# Reshaping a minibinder against 4-hydroxybenzoyl-CoA thioesterase

The surface covered by this binder was a largely helical patch of a 4-hydroxybenzoyl-CoA thioesterase from Mycobacteriaceae, with nonpolar side chains at its centre and small polar residues along its edge. The 72-residue binder lay across it with two helices. All structures and binding outcomes here were computed, and none was tested by experiment.

Target sequence: MGTERFGMPLRVRYVECDMQGRVFNGHYLTWVDMAMNEALRDVFGDFQTLTSSGIDFVVAAAELQFRRPAHFDEDLVIGVGFDPLGRTSLRSTYEIRRGPDVIAEAAMIHVCVDATTFDKQPWPDWFRAAAAMSSIWSTTPAARFGAR

Starting binder sequence: SLEEMKAEFKRLEKRALELFAEMKELKARIDATGSEEDIEKFEAVMAEFKRVLQKIVKVLARIREEEKRLAQ

Predicted starting complex, target first:
Amino acid sequence: MGTERFGMPLRVRYVECDMQGRVFNGHYLTWVDMAMNEALRDVFGDFQTLTSSGIDFVVAAAELQFRRPAHFDEDLVIGVGFDPLGRTSLRSTYEIRRGPDVIAEAAMIHVCVDATTFDKQPWPDWFRAAAAMSSIWSTTPAARFGAR
Amino acid sequence: SLEEMKAEFKRLEKRALELFAEMKELKARIDATGSEEDIEKFEAVMAEFKRVLQKIVKVLARIREEEKRLAQ
């Protein structure tokens, strides 16, 4: 098996910045959510199709750690890793980098719900099988893919 | 029909779990031997598994939409 990683490249846009060209902190959560959706697309196809299949993902918790500021026109990569699935939950971790520099780190907890009733439910067997085979579930963001 | 779509889901789910079992077997052999032939086979089975997963998601979306229509 080769080393596998998931990272979403992103260029910081003018609208995301204050007058000094620094990113407003709230946009980091938006970027993290986008990166999660892109990671799931790699496995399952279109995210809207996935949530139309009768399951959905509800954010139960989020945390961010800011390390360094990001600025207009910088190229970032948002690394994504998923922890092993709980019965109804998924913990995900994120590392936002500018080259070797860590800009921010995040963790989120999602719960699997019925897309209509919003009742919590177990992940389906086919979803668990996909998770067991995906490198996104086996590692933390990109730095950890190289460790083993 | 709804019944036909549910049968298709059942076939796809069975197929996905069979491919998953095959990948676990290949992983164990690769870990033991490092066989390049088994690595190539694993990659091919993984590609088919991913295609089957996408079909599962699509057929479930179709089933859900049809069930909503019939519930009216």

At the outset, the binder's first helix met target Trp126 through Phe9, and target Met133 through Phe20 and Met23. Its second helix ran from target Met133, past Trp126, to Ser52 and Thr116. Each mutant was made from the baseline, meaning the best design up to that point, and compared with it. Every change refers to a binder residue.

## p.Ala16Val

When introduced into this binder, p.Ala16Val improved predicted binding. Ala16, in the first helix, had made no steady contact, whereas valine just reached target Trp126. Binder Leu53 also gained a contact with target Phe44. The two extra methyl groups may have helped fill the space beside the tryptophan ring. This mutant became the baseline.

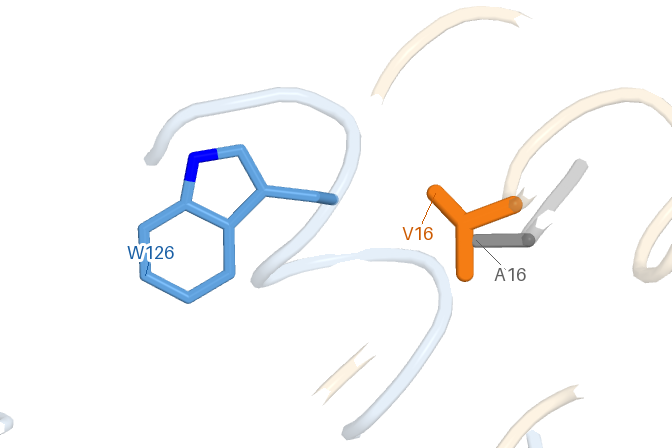
The p.Ala16Val change beside target Trp126, with the old side chain in gray, the new one in orange and target residues in blue. These views use one predicted model apiece and draw its polar contacts as dashes; the discussion ignores those that don't recur across predictions.

## p.Val57Asn

Against the baseline, p.Val57Asn was predicted to make a far poorer binder. Val57, in the second helix, had rested against target Thr49, Leu50 and Trp126. With asparagine, the binder could not be placed reliably on the target. An amide probably paid a high price for shedding water in these mostly nonpolar surroundings. Valine stayed.

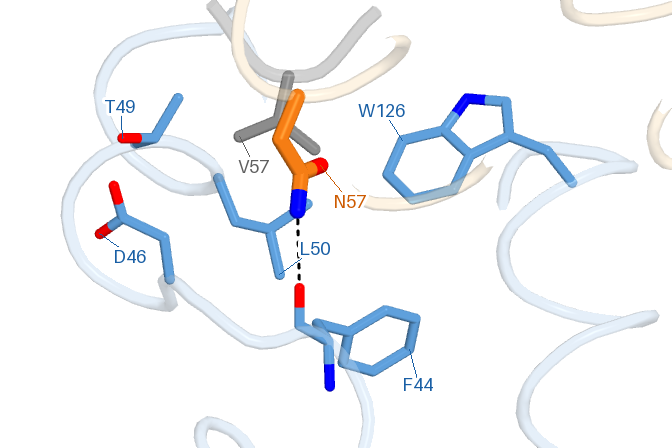
The site of p.Val57Asn, with target Phe44, Asp46, Thr49, Leu50 and Trp126.

## p.Val57Met

With p.Val57Met, the modelled binder appeared to bind more tightly. Methionine kept valine's three partners and added target Phe44 and Ser53. Binder Gln54 gained a hydrogen bond to the backbone of target Phe44, and binder Phe42 made contact with target Met133. A longer, flexible, nonpolar chain seemed to fill this pocket more fully. The change was carried forward.

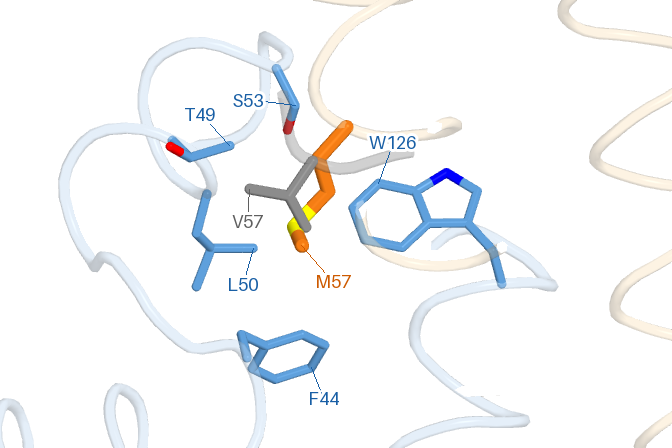
The p.Val57Met change among target Phe44, Thr49, Leu50, Ser53 and Trp126.

## p.Asp38Tyr

Had p.Asp38Tyr been adopted, the target would have been held about equally tightly, according to the prediction. Neither aspartate nor tyrosine at this second-helix position made steady contact with the target, so the aromatic ring presumably had nothing to work with. The baseline was kept.

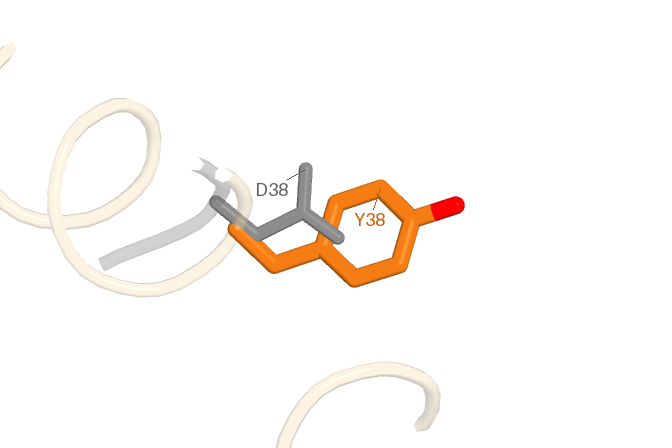
The p.Asp38Tyr change, with no target residue near enough to be drawn.

## p.Met23Lys

Introducing p.Met23Lys impaired predicted binding. Met23, in the first helix, had lain against target Met133. Lysine kept that contact and formed a hydrogen bond to the backbone of target Ala132, but three contacts disappeared: binder Leu17 with target Asp125, Phe20 with target Ala129, and Phe42 with target Met133. The new bond apparently did not repay the cost of bringing a charge into a nonpolar cluster. Methionine remained.

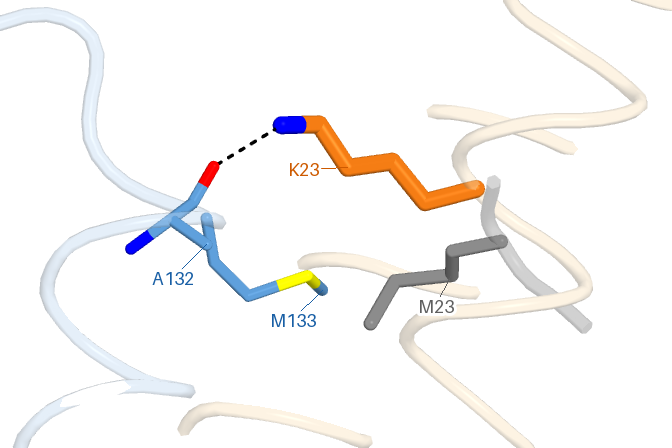
The p.Met23Lys change next to target Ala132 and Met133.

## p.Phe20Ala

Relative to the baseline, p.Phe20Ala was predicted to give a better binder. Phe20, in the first helix, had covered target Ala129, Ala132 and Met133, while alanine touched only Met133. Binder Phe42 and Met46 also lost their contacts with that methionine. These losses did not explain the gain, though the ring may have been too bulky for the helices to settle comfortably. Ala20 entered the baseline.

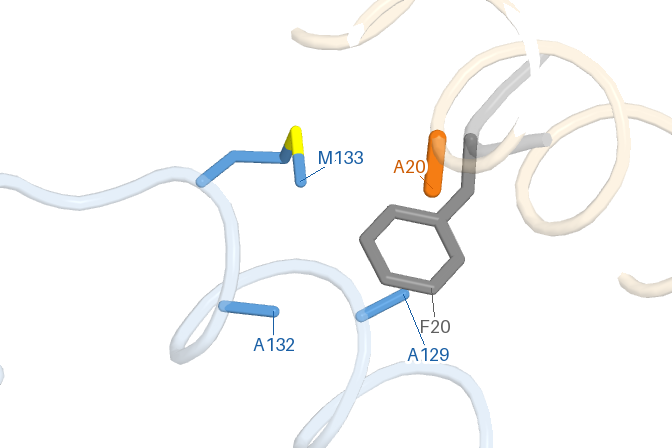
The p.Phe20Ala change opposite target Ala129, Ala132 and Met133.

## p.Leu60His

With p.Leu60His, the binder appeared to bind much less tightly in the model. Leu60, in the second helix, had bridged target Ser53 and Trp126. Histidine stayed against Ser53 and hydrogen-bonded to its backbone, but lost the tryptophan. Binder Ala61 also left target Ser52, while binder Glu13 came against target Asp125. A polar ring was probably a poor substitute for leucine's nonpolar cover of Trp126. The mutant was dropped.

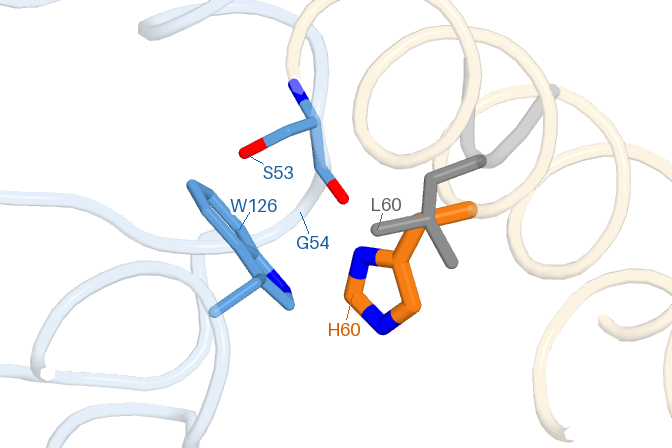
The p.Leu60His change near target Ser53, Gly54 and Trp126.

## p.Glu13Ala

Had p.Glu13Ala been adopted, the predicted hold on the target would have been far weaker. Glu13, in the first helix, had sat close to target Asp125, and alanine made no steady contact. Separating two negative charges would ordinarily be expected to help, so the contacts left this result unexplained. Glutamate was retained.

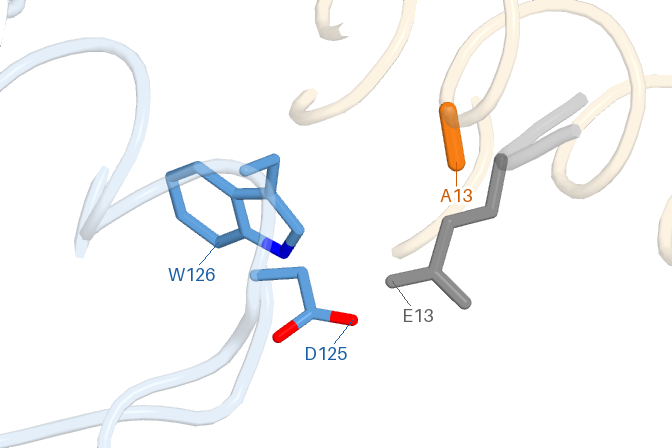
The p.Glu13Ala change beside target Asp125 and Trp126.

## p.Ala20Leu

In this binder, p.Ala20Leu impaired predicted binding. Leucine reached beyond target Met133 to Ala129 and Ala132, as phenylalanine had, and binder Met46 regained Met133. However, binder Val16 lost its contact with target Trp126. With both larger residues trailing alanine, bulk here may have propped the first helix away from its best position. Ala20 stayed.

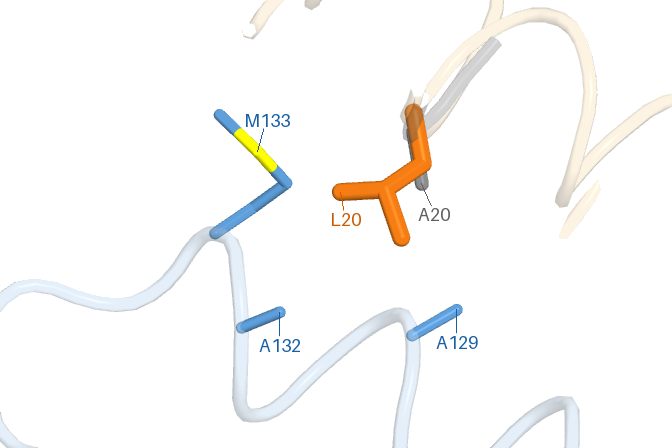
The p.Ala20Leu change facing target Ala129, Ala132 and Met133.

## p.Met57Val

Against the baseline, the reversion p.Met57Val was predicted to leave a far poorer binder. In this background, Met57 had touched target Phe44, Thr49, Ser53 and Trp126. Valine touched Thr49, Leu50 and Trp126, falling short of Phe44 and Ser53. Binder Leu53 also lost target Trp126, and binder Arg64 lost target Gly54. Methionine's reach again seemed important, and it was kept.

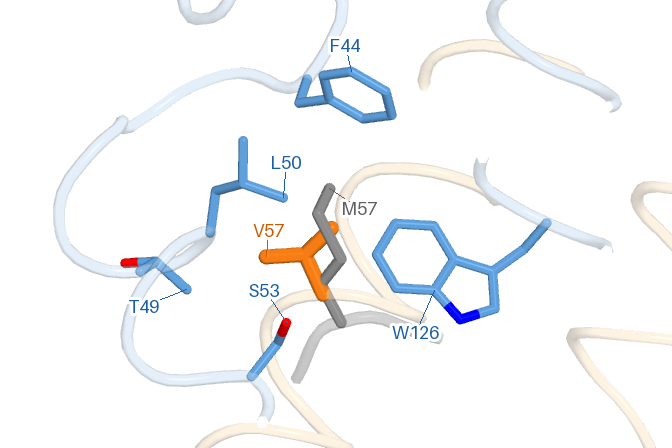
The p.Met57Val change among target Phe44, Thr49, Leu50, Ser53 and Trp126.

## p.Met57Asn

With p.Met57Asn, the modelled binder appeared to bind much less tightly. Methionine's contacts, spanning target Phe44 to Trp126, gave way to a complex with no trustworthy arrangement. Asparagine had now failed here in two backgrounds, suggesting that the pocket had little to offer a short polar side chain. The baseline stood.

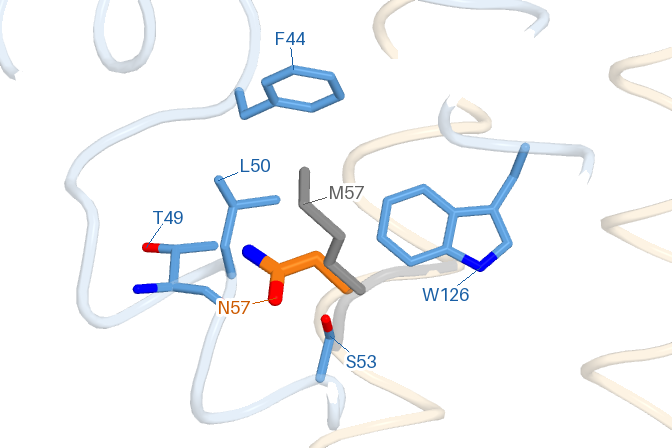
The p.Met57Asn mutant laid onto the earlier design's pose, with target Phe44, Thr49, Leu50, Ser53 and Trp126.

## p.Val16Phe

Had p.Val16Phe been adopted, the target was expected to be held more weakly. Val16 by now rested against target Trp126. Phenylalanine kept this contact and spread onto target Ala129 and Ala130, but binder Phe49 lost Ala129. The new ring may have competed for surface that the second helix already covered. Valine, intermediate in size between alanine and phenylalanine, remained.

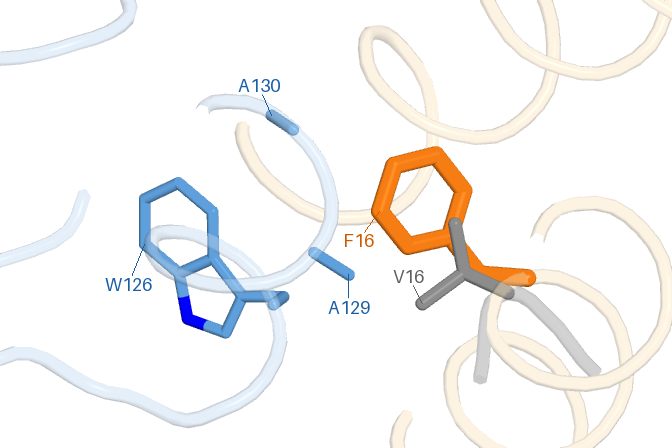
The p.Val16Phe change against target Trp126, Ala129 and Ala130.

## p.Met23Leu/p.Val45Ala

When introduced together, p.Met23Leu/p.Val45Ala improved predicted binding. Leu23 lay against target Met133 just as methionine had, and position 45, in the second helix, had no steady target contact before or after. Leucine is less flexible than methionine, and alanine favors a helix more than valine does, so either could have helped. The contacts offered no explanation, and neither change was tried alone. Both were carried forward.

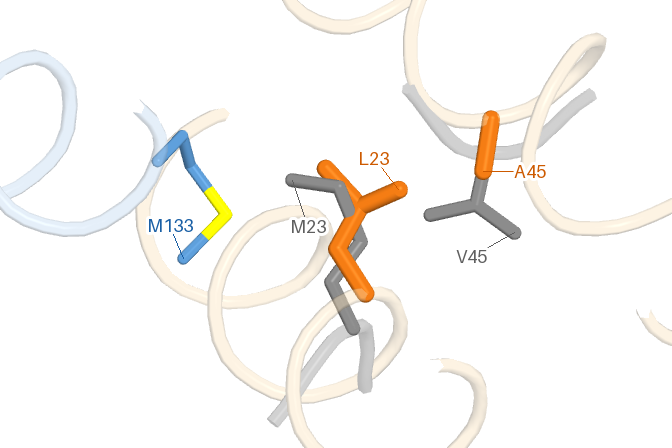
The p.Met23Leu/p.Val45Ala changes, with target Met133.

## p.Lys27Leu

Compared with the baseline, p.Lys27Leu was predicted to give a poorer binder. Lys27, in the first helix, had grazed target Met1, while leucine found no steady partner. Binder Arg64 gained a hydrogen bond to the backbone of target Ser52, but binder Met57 lost target Thr49. This peripheral site may have suited a water-friendly side chain better, though the link to those distant shifts was unclear. Lysine stayed.

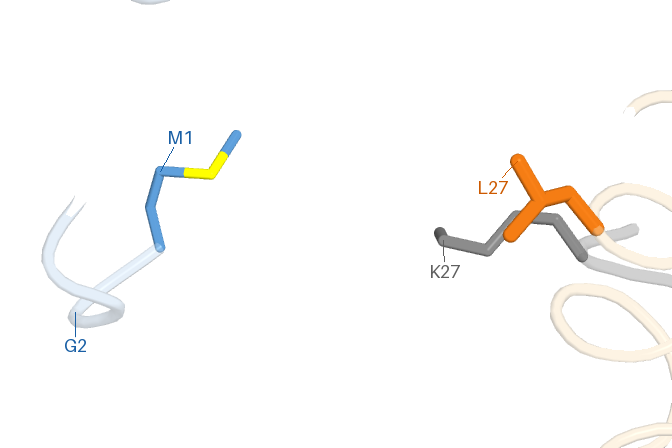
The p.Lys27Leu change near target Met1 and Gly2.

## p.Lys24Thr

With p.Lys24Thr, the binder appeared to bind about as tightly in the model. Lys24, in the first helix, had no steady target contact, and threonine only brushed target Met133. So marginal a contact probably contributed little, and the change was not taken up.

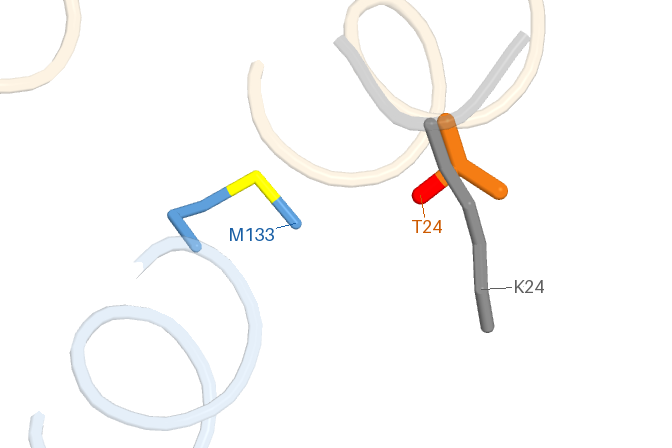
The p.Lys24Thr change near target Met133.

## p.Met57Tyr

Had p.Met57Tyr been adopted, the predicted grip on the target would have been much weaker. In this baseline, methionine touched target Phe44, Thr49, Leu50, Ser53 and Trp126. Tyrosine formed a hydrogen bond to the backbone of Phe44 but gave up Leu50 and Ser53, and binder Leu53 lost Phe44. The rigid ring probably could not follow the pocket's contours as methionine did. Met57 was retained.

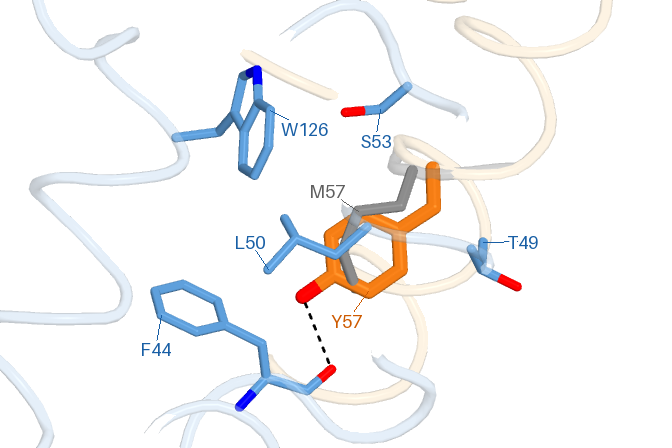
The p.Met57Tyr change among target Phe44, Thr49, Leu50, Ser53 and Trp126.

## p.Phe49Leu

When introduced into the baseline, p.Phe49Leu impaired predicted binding. Phe49, in the second helix, had spanned target Ala129, Ala130 and Met133, whereas leucine reached only Met133. Binder Lys27 gained a contact with target Ile136, and binder Lys50 a hydrogen bond to the backbone of target Asp42, without making up the loss. The two alanines presumably formed a shallow surface that a broad ring covered better. Phenylalanine stayed.

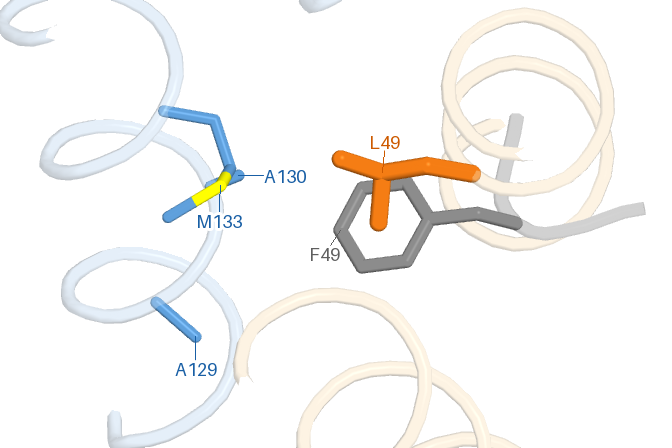
The p.Phe49Leu change over target Ala129, Ala130 and Met133.

## The resulting binder

The best design overall carried p.Ala16Val/p.Phe20Ala/p.Met23Leu/p.Val45Ala/p.Val57Met. It was predicted to bind far better than the starting design, with a confidently modelled interface.

Final binder sequence: SLEEMKAEFKRLEKRVLELAAELKELKARIDATGSEEDIEKFEAAMAEFKRVLQKIMKVLARIREEEKRLAQ

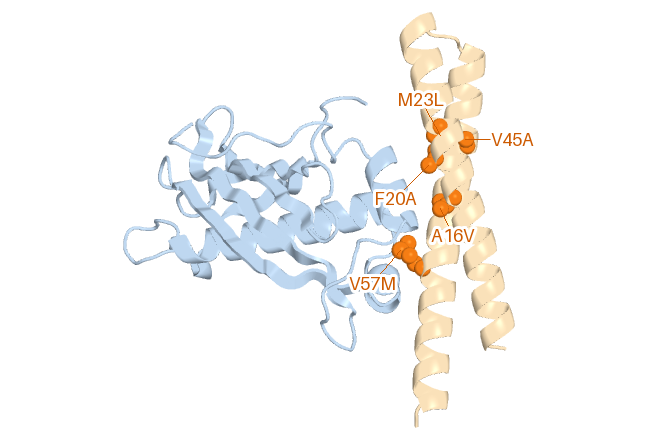
The whole final complex, with the target in pale blue, the binder in pale orange and the side chains that differ from the start as orange spheres.

## What this target wanted from a binder

The predictions favored a nonpolar enclosure around target Trp126, supplied by binder Phe9, Val16, Leu53, Ile56, Met57 and Leu60. Position 57 did best with long, flexible methionine, which also reached target Phe44, Thr49, Leu50 and Ser53. Valine seemed too short there, asparagine too polar and tyrosine too rigid. Position 60 preferred leucine to histidine, and position 16 preferred a medium-sized side chain.

Around target Ala129, Ala130 and Met133, the models favored a broad aromatic ring at binder position 49, a small residue at 20 and an uncharged, nonpolar one at 23. At the edges, binder Gln54 and Arg64 supplied hydrogen bonds to the backbone of target Phe44 and to target Thr116, although neither position was varied. Glu13 and Lys27 were better left in place, for reasons the contacts did not settle.

The predictions argued against added bulk at binder positions 16 and 20 beyond valine and alanine, and against trading nonpolar contacts at 23, 57 or 60 for a backbone hydrogen bond. They favored side chains that fitted without crowding their neighbors, even when a larger one touched more of the target.